# Substitutions in a minibinder against a CBS domain-containing protein

The target was a CBS domain-containing protein from Pseudomonadaceae. Its site combined a helical face, bearing both nonpolar and charged residues, with neighbouring strands and loops.

Target sequence: MKSVAEILRAKSHTHLFGVEPTTTVLEAALLMAEKDIGALVVMQGGELVGIVTERDFVRRVAALERSAYATTIEEVMTSNLFVVTPRDSNQYCMQLMTEKNLRHLPVLDNGKLVGLLSIRDLVRDITAEQESLIQHLEQYIRGA

Starting binder, 74 residues: MSLPDEYSPEFIDAFIRALRRLGEHPNADLISYEEAKELIREYGGFRNLRFFEISEDGTIYVYDANGNLLRVIR

This is the structural model for those sequences.
Amino acid sequence: MKSVAEILRAKSHTHLFGVEPTTTVLEAALLMAEKDIGALVVMQGGELVGIVTERDFVRRVAALERSAYATTIEEVMTSNLFVVTPRDSNQYCMQLMTEKNLRHLPVLDNGKLVGLLSIRDLVRDITAEQESLIQHLEQYIRGA
Amino acid sequence: MSLPDEYSPEFIDAFIRALRRLGEHPNADLISYEEAKELIREYGGFRNLRFFEISEDGTIYVYDANGNLLRVIR
Repeated sequence: MKSVAEILRAKSHTHLFGVEPTTTVLEAALLMAEKDIGALVVMQGGELVGIVTERDFVRRVAALERSAYATTIEEVMTSNLFVVTPRDSNQYCMQLMTEKNLRHLPVLDNGKLVGLLSIRDLVRDITAEQESLIQHLEQYIRGA
Repeated sequence: MSLPDEYSPEFIDAFIRALRRLGEHPNADLISYEEAKELIREYGGFRNLRFFEISEDGTIYVYDANGNLLRVIR
């Protein structure tokens, strides 16, 4: 069983970026394209206030016939957040994502944002654990 | 990791990629350099953009659109 802290350490080469609530959808899309990322945190006064993804742009800009240069991130972001800590398990995170239909979980340590987990991060970890178990059982059978 | 200067070829390419990601312009790959410049002018430029990088220890680095560090929030 791996902790959130262990998962974040394994993805330490991935940068976490954010924008202000007043940032336009077009500005956020430009940043996502430049950094080659699909998600941003939304920060106001040093505090986490939301999450926005490319999927939110498709669902909330196109569906509402809004202009990307006139729509702000606060109008399309997810602001009702469920968060986890570095001490939480990968199993708990997967359960929470499944039960609440979430694709991302902010990671807070003592109230400070320290990371962002995606479904992809959790799936990659579980798959690696399954491979390790299989290899261990194979070694036991052969080496015995 | 700065955004390109406004109206440079690099900035125009990033802008076209952003349009493609949003679906705002159905033929973004076919948009001319001058058409892209007109769309940027209509928007009024990106000079006021601020973005953050959040470190593993919770330190927040605040940048302008050109990637200049403006402040650090611990």

Binding was never measured, so every structure and outcome here is a computed prediction. Each design was made from the running best and compared with it. Residues belong to the binder unless marked as the target's.

## Design 1

Tyr43→Asn, in the second helix, left predicted binding unchanged. Tyrosine lay against target Leu26 and Tyr69, while the shorter asparagine reached only the latter, so the ring seemed dispensable here. The starting design remained the running best.

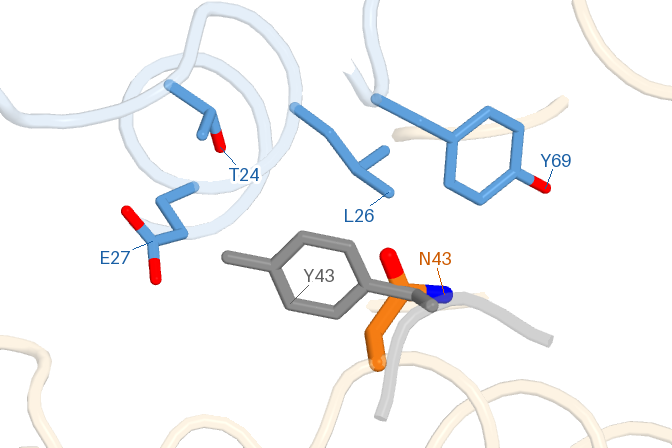
Tyr43→Asn, old side chain gray and new orange, with target Thr24, Leu26, Glu27 and Tyr69 in blue. Dashes in these pictures mark polar contacts in a single prediction; only those that persist from model to model count as bonds in the text.

## Design 2

Arg21→Leu, in the first helix, improved predicted binding and was carried forward. Arginine had touched target Ala33 and formed salt bridges with target Asp36 and Glu54; leucine simply rested against that glutamate. Elsewhere, Phe51 lost contact with target Lys35, and Arg74 lost its backbone hydrogen bond to target Lys112. Exposed salt bridges often contribute little, and leucine may have better suited the partly nonpolar surroundings.

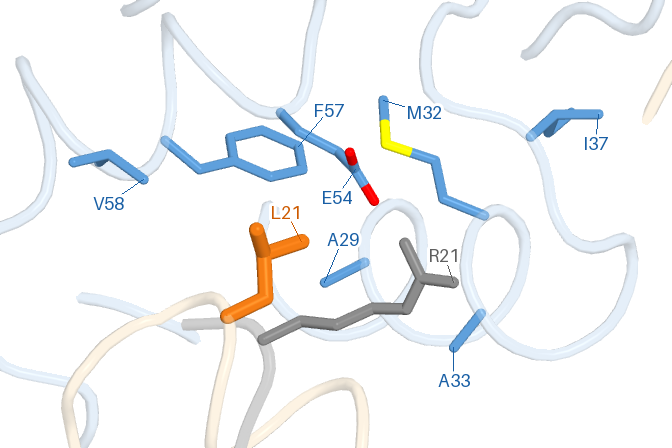
Arg21→Leu near target Ala33, Glu54 and Phe57.

## Design 3

Ile73→Leu, in the third strand, had a neutral predicted effect and was not kept. Both isomers only grazed target Gly46.

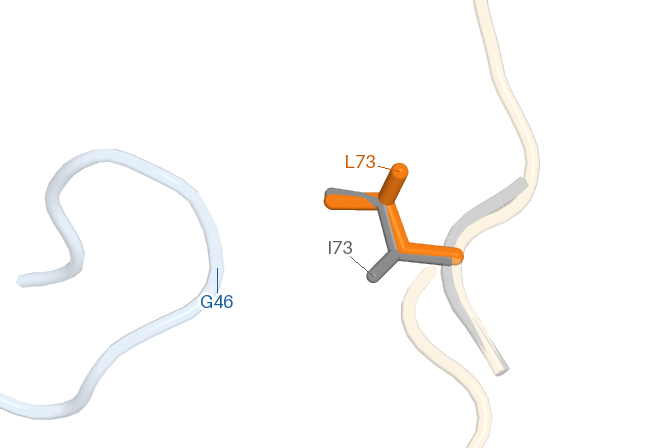
Ile73→Leu beside target Gly46.

## Design 4

With Arg50→Lys, in the first strand, the modelled interaction held steady, so arginine stayed. Lysine preserved the charge and a faint contact with target Val19 and Glu20.

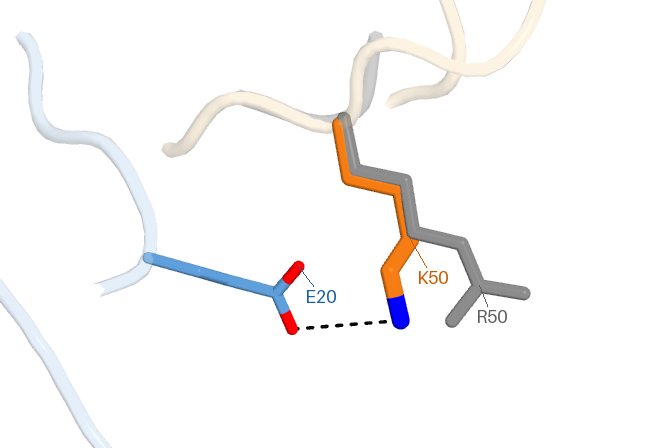
Arg50→Lys near target Glu20.

## Design 5

Ser2→Pro/Phe15→Lys/Glu24→Asp greatly reduced predicted binding. In the first helix, Phe15 had covered target Leu26, whereas lysine met target Leu30, plausibly a poor place for a charge. Both loop substitutions were peripheral, though the N-terminal contacts disappeared: Met1 with target Phe17, and Leu3 and Pro4 with target Glu34. No single substitution could be blamed.

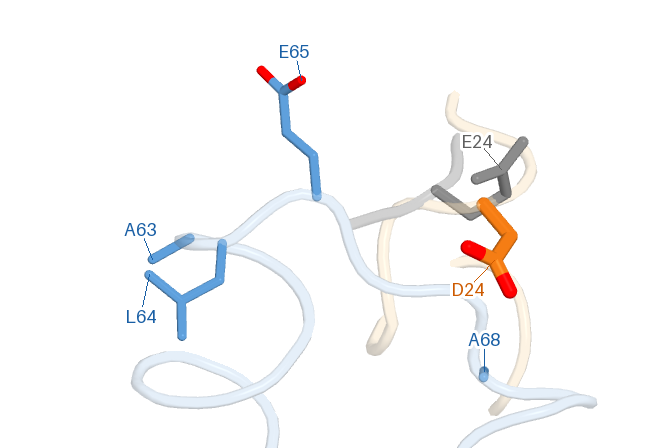
Glu24→Asp near target Glu65 and Ala68.

## Design 6

Phe15→Met/Ala18→Met/Arg74→Lys made the modelled interaction far weaker. Phe15 and Ala18 had sat against target Leu26 and Ala29 respectively, but neither methionine found a lasting partner. The binder shifted and lost its N-terminal contacts, perhaps because position 18 lacked room for a long side chain. Position 74 stayed marginal, near target Lys112.

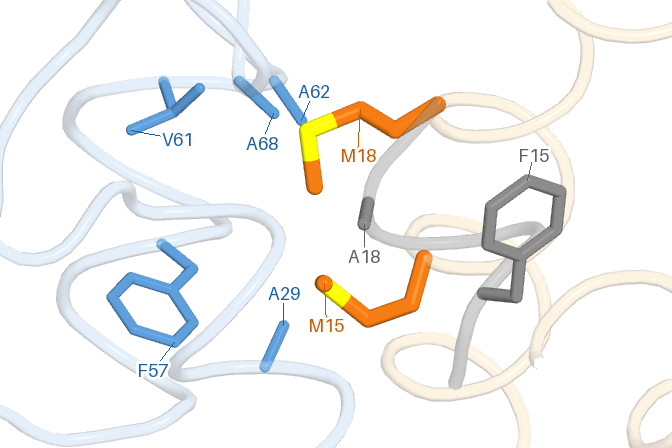
Ala18→Met and Phe15→Met near target Ala29, Phe57 and Val61, with the old binder overlaid on the new pose.

## Design 7

The predicted effect of Phe11→Leu/Arg17→Lys/Asp57→Glu was negative. In the first helix, leucine lost the ring's contact with target Leu30, and lysine lost arginine's hydrogen bond to the backbone of target Ala33. Either shortening may have mattered, as may the loss of the N-terminal contacts. Loop position 57 remained peripheral.

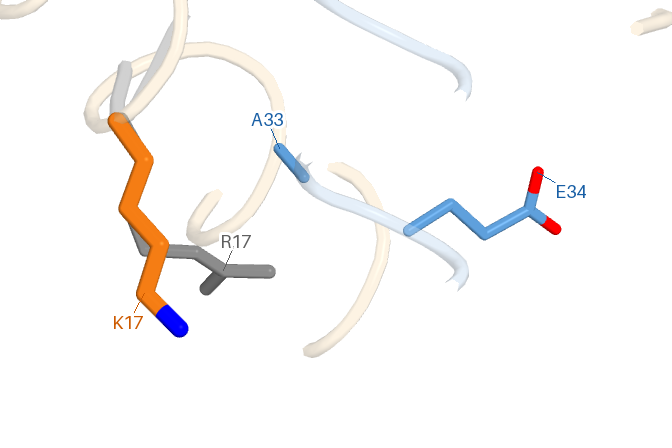
Arg17→Lys beside target Ala33 and Glu34.

## Design 8

Leu19→Phe/Phe46→Leu/Gly58→Asp sharply reduced predicted binding. The binder could not be placed reliably, leaving its new contacts unknown. Previously, loop residue Phe46 had covered target Leu26, Glu27 and Leu30, while Leu19 and Gly58 had little or no contact. A smaller nonpolar surface or a disturbed fold could have been responsible.

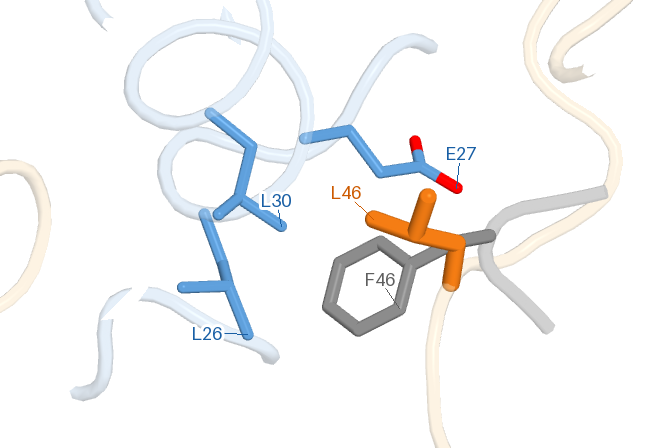
Phe46→Leu with target Leu26, Glu27 and Leu30.

## Design 9

Arg17→Leu/Ser55→Glu/Asp57→Tyr had a strongly negative predicted effect. Leucine still touched target Ala33, but its side chain could not donate arginine's hydrogen bond, and the N-terminal contacts went too. Positions 55 and 57 still only skimmed the strand around target Val114, although their share of the loss was not isolated.

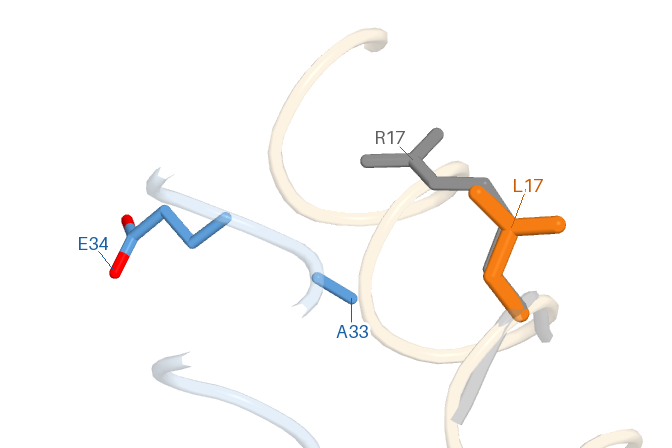
Arg17→Leu beside target Ala33 and Glu34.

## Design 10

Phe52→Tyr, in the first strand, strengthened the modelled interaction and became the running best. Tyrosine kept the backbone pairing with target Gly18 and the ring contacts with target Val19, Glu20 and Met43. Its hydroxyl added a hydrogen bond to that glutamate, a likely source of the gain, even as Ile54 lost touch with target Phe17.

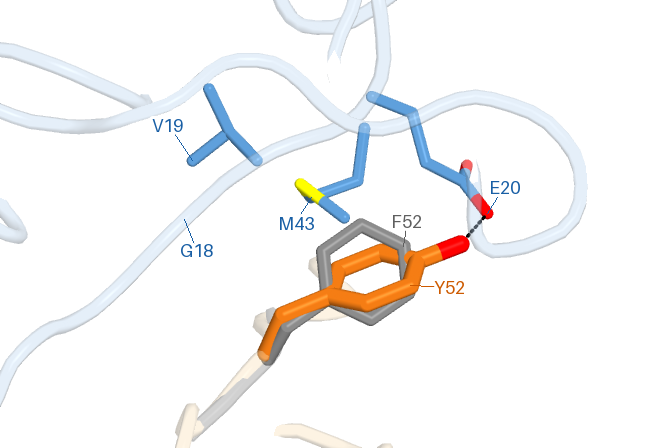
Phe52→Tyr among target Gly18, Val19, Glu20 and Met43.

## Design 11

Pro4→Ala reduced predicted binding. Proline had leaned on target Glu34; alanine did not, and Met1 also left target Phe17, although Leu49 gained contact with target Glu27. Proline's rigid ring may have helped position the N-terminal loop.

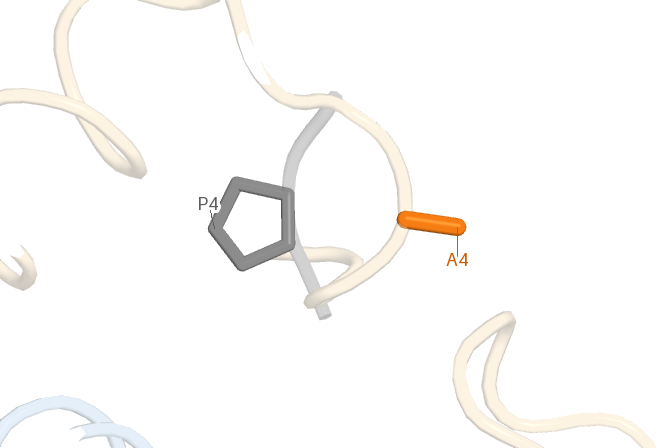
Pro4→Ala, with the old binder overlaid on the new pose and no target residue close enough to draw.

## Design 12

With Leu49→Tyr/Phe51→Tyr/Tyr52→Phe, the modelled interaction got weaker. Tyr49 settled against target Thr23 and Glu27, and Tyr51 hydrogen-bonded to target Lys35. However, the bond to target Glu20 and the N-terminal contacts were lost. Undoing the earlier gain at position 52 probably contributed.

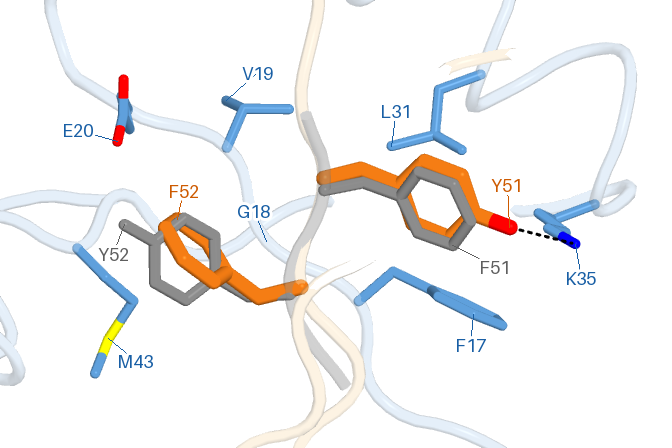
Tyr52→Phe and Phe51→Tyr near target Phe17, Glu20 and Lys35.

## Design 13

Leu3→His/Leu22→Ala/Leu39→Phe cut predicted binding severely. Leu22, in the first helix, had filled a nonpolar patch of target Val25, Leu26, Ala29 and Phe57, which alanine scarcely reached. His3 lost leucine's contact with target Glu34, and Phe39 only brushed target Leu26. The underfilled patch was a plausible cause, though not an isolated one.

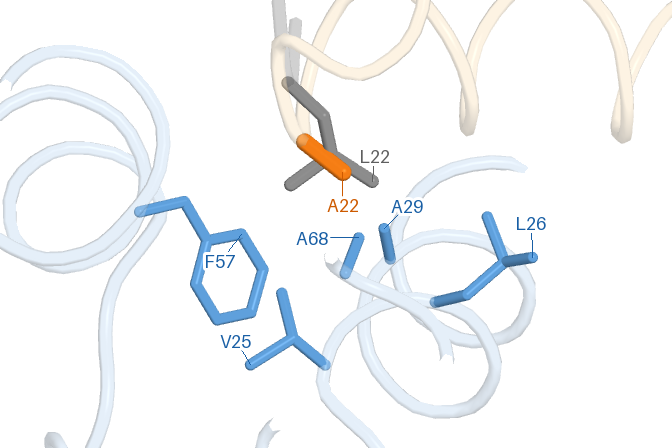
Leu22→Ala facing target Val25, Leu26, Ala29 and Phe57.

## Design 14

For Glu24→Leu/Leu49→Arg/Tyr52→Phe, the predicted effect was strongly negative. In the loops, Leu24 met target Ala68 and Arg49 gained a salt bridge with target Glu27. Against that, the hydrogen bond to target Glu20 vanished, and Met1 and Pro4 disengaged. These contacts did not clearly explain so large a drop.

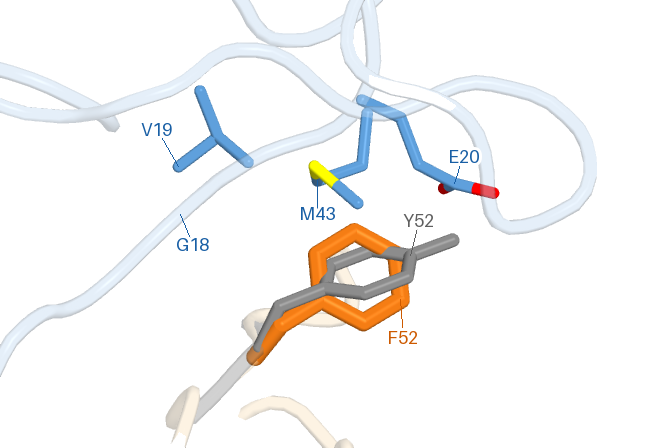
Tyr52→Phe near target Gly18, Glu20 and Met43.

## Design 15

Leu22→Val/Leu39→Lys/Tyr52→Ser improved predicted binding, and all three substitutions were carried forward. Valine kept target Val25 and Phe57, trading target Leu26 and Ala29 for target Ala68. Lys39, in the second helix, stayed barely within reach of target Tyr69.

Serine gave up the ring contacts and the bond to target Glu20, but kept the strand pairing and added a hydrogen bond to the backbone of target Gly18. Glu24 and Leu49 gained contacts with target Tyr69 and Glu27 respectively, while Glu10 came near the like-charged target Glu34. The credit belonged to the combination.

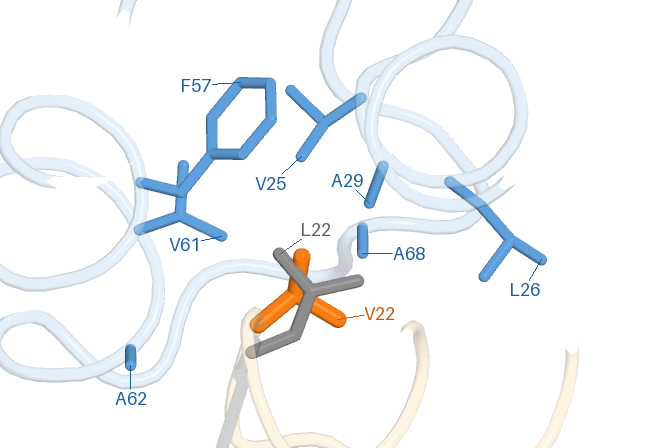
Leu22→Val facing target Val25, Phe57 and Ala68.

## Design 16

Arg50→Met left predicted binding about where it was and was dropped. Like arginine, methionine hardly engaged target Val19 and Glu20, suggesting that charge mattered little here.

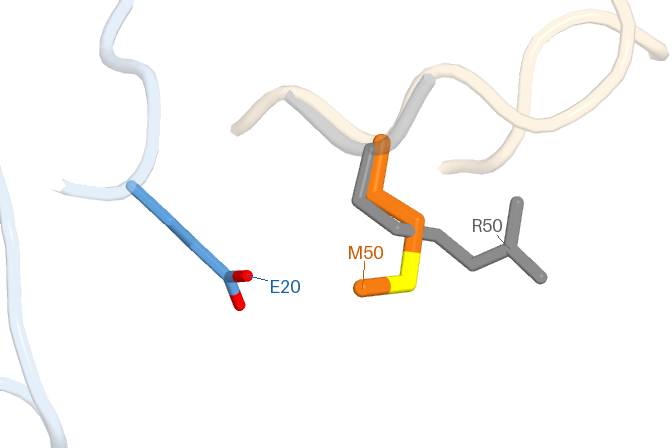
Arg50→Met near target Glu20.

## Design 17

Gly23→Glu, just after the first helix, made the modelled interaction much weaker. Either residue only grazed target Ala62, but neighbouring Glu24 lost its contact with target Ala68, including a hydrogen bond to that residue's backbone. Glycine may have allowed a turn that glutamate could not easily adopt.

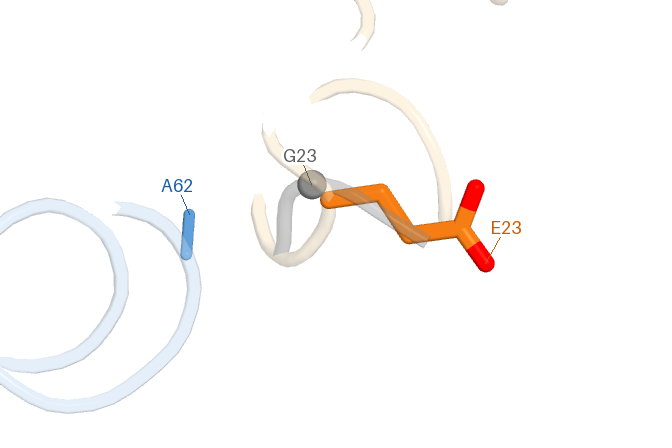
Gly23→Glu beside target Ala62.

## Design 18

Glu53→Lys, in the first strand, reduced predicted binding. Lysine still lay against target His15 and Phe17 but lost the hydrogen bond to the histidine, and the N-terminal contacts disappeared. The position seemed to prefer a hydrogen-bond acceptor to a positive charge.

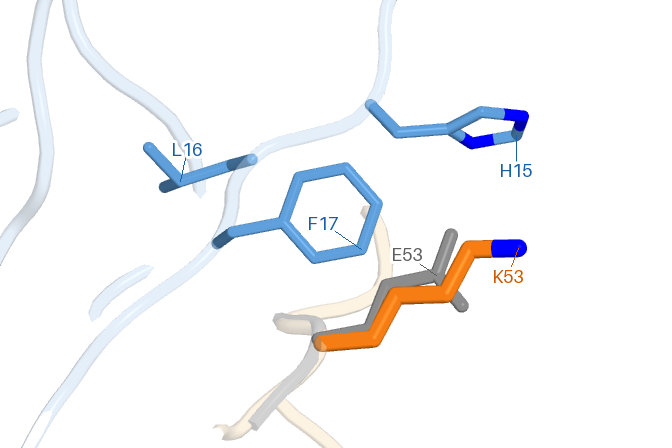
Glu53→Lys beside target His15, Leu16 and Phe17.

## Design 19

Met1→Gln made no appreciable difference to predicted binding and was not kept. Glutamine stayed on target Phe17 and added a hydrogen bond to target Lys35, perhaps too exposed to water to help.

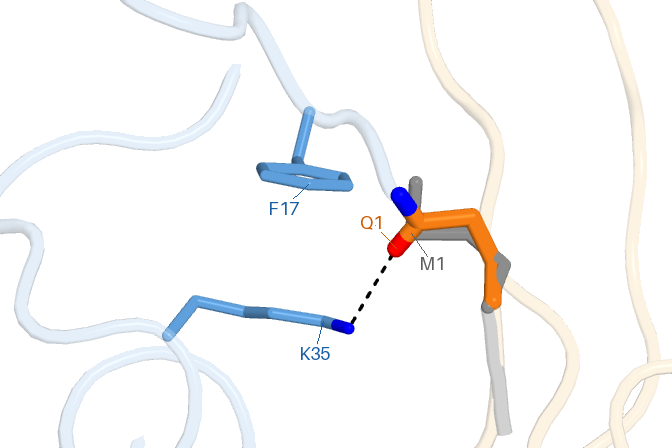
Met1→Gln near target Phe17 and Lys35.

## What the target wants from a binder

The overall best was design 15, carrying Arg21→Leu/Leu22→Val/Leu39→Lys/Tyr52→Ser relative to the start. Its predicted binding was far better than the starting binder's, and its interface was modelled with confidence.

Final sequence: MSLPDEYSPEFIDAFIRALRLVGEHPNADLISYEEAKEKIREYGGFRNLRFSEISEDGTIYVYDANGNLLRVIR

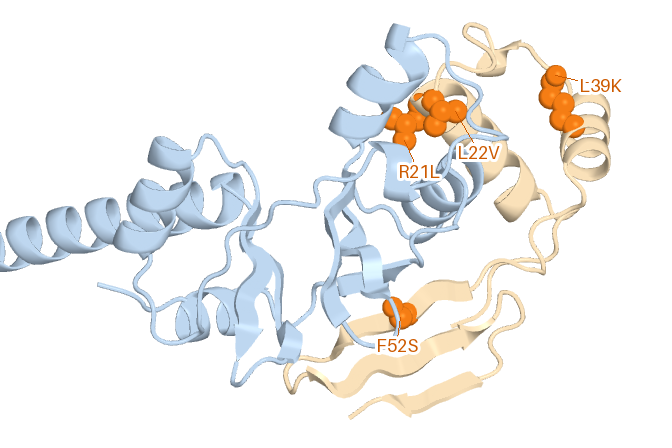
The final complex, target pale blue and binder pale orange, with side chains that differ from the start as orange spheres.

On the helical face, the predictions favored nonpolar cover: aromatic rings at 11, 15 and 46 over target Leu26 and Leu30, a small Ala18 against target Ala29, and Leu21 and Val22 against target Phe57. Arg17 added a hydrogen bond to the target backbone. Of these positions, only 21 was tested alone.

Along the strand, the favored designs paired the backbones of positions 52 and 54 with target Gly18 and Leu16. They carried a hydroxyl side chain at 52 and glutamate at 53 to bond with target His15. Positions 1, 43, 50 and 73 tolerated the substitutions tried.

The predictions argued against replacing Pro4 or Gly23, which probably shaped their loops, and against reversing the charge at 53. With less certainty, they also disfavored charge at 15, bulk at 18 and alanine at 22. Designs that pulled the N-terminal loop away from target Phe17 and Glu34 consistently fared worse, even when they gained polar contacts elsewhere.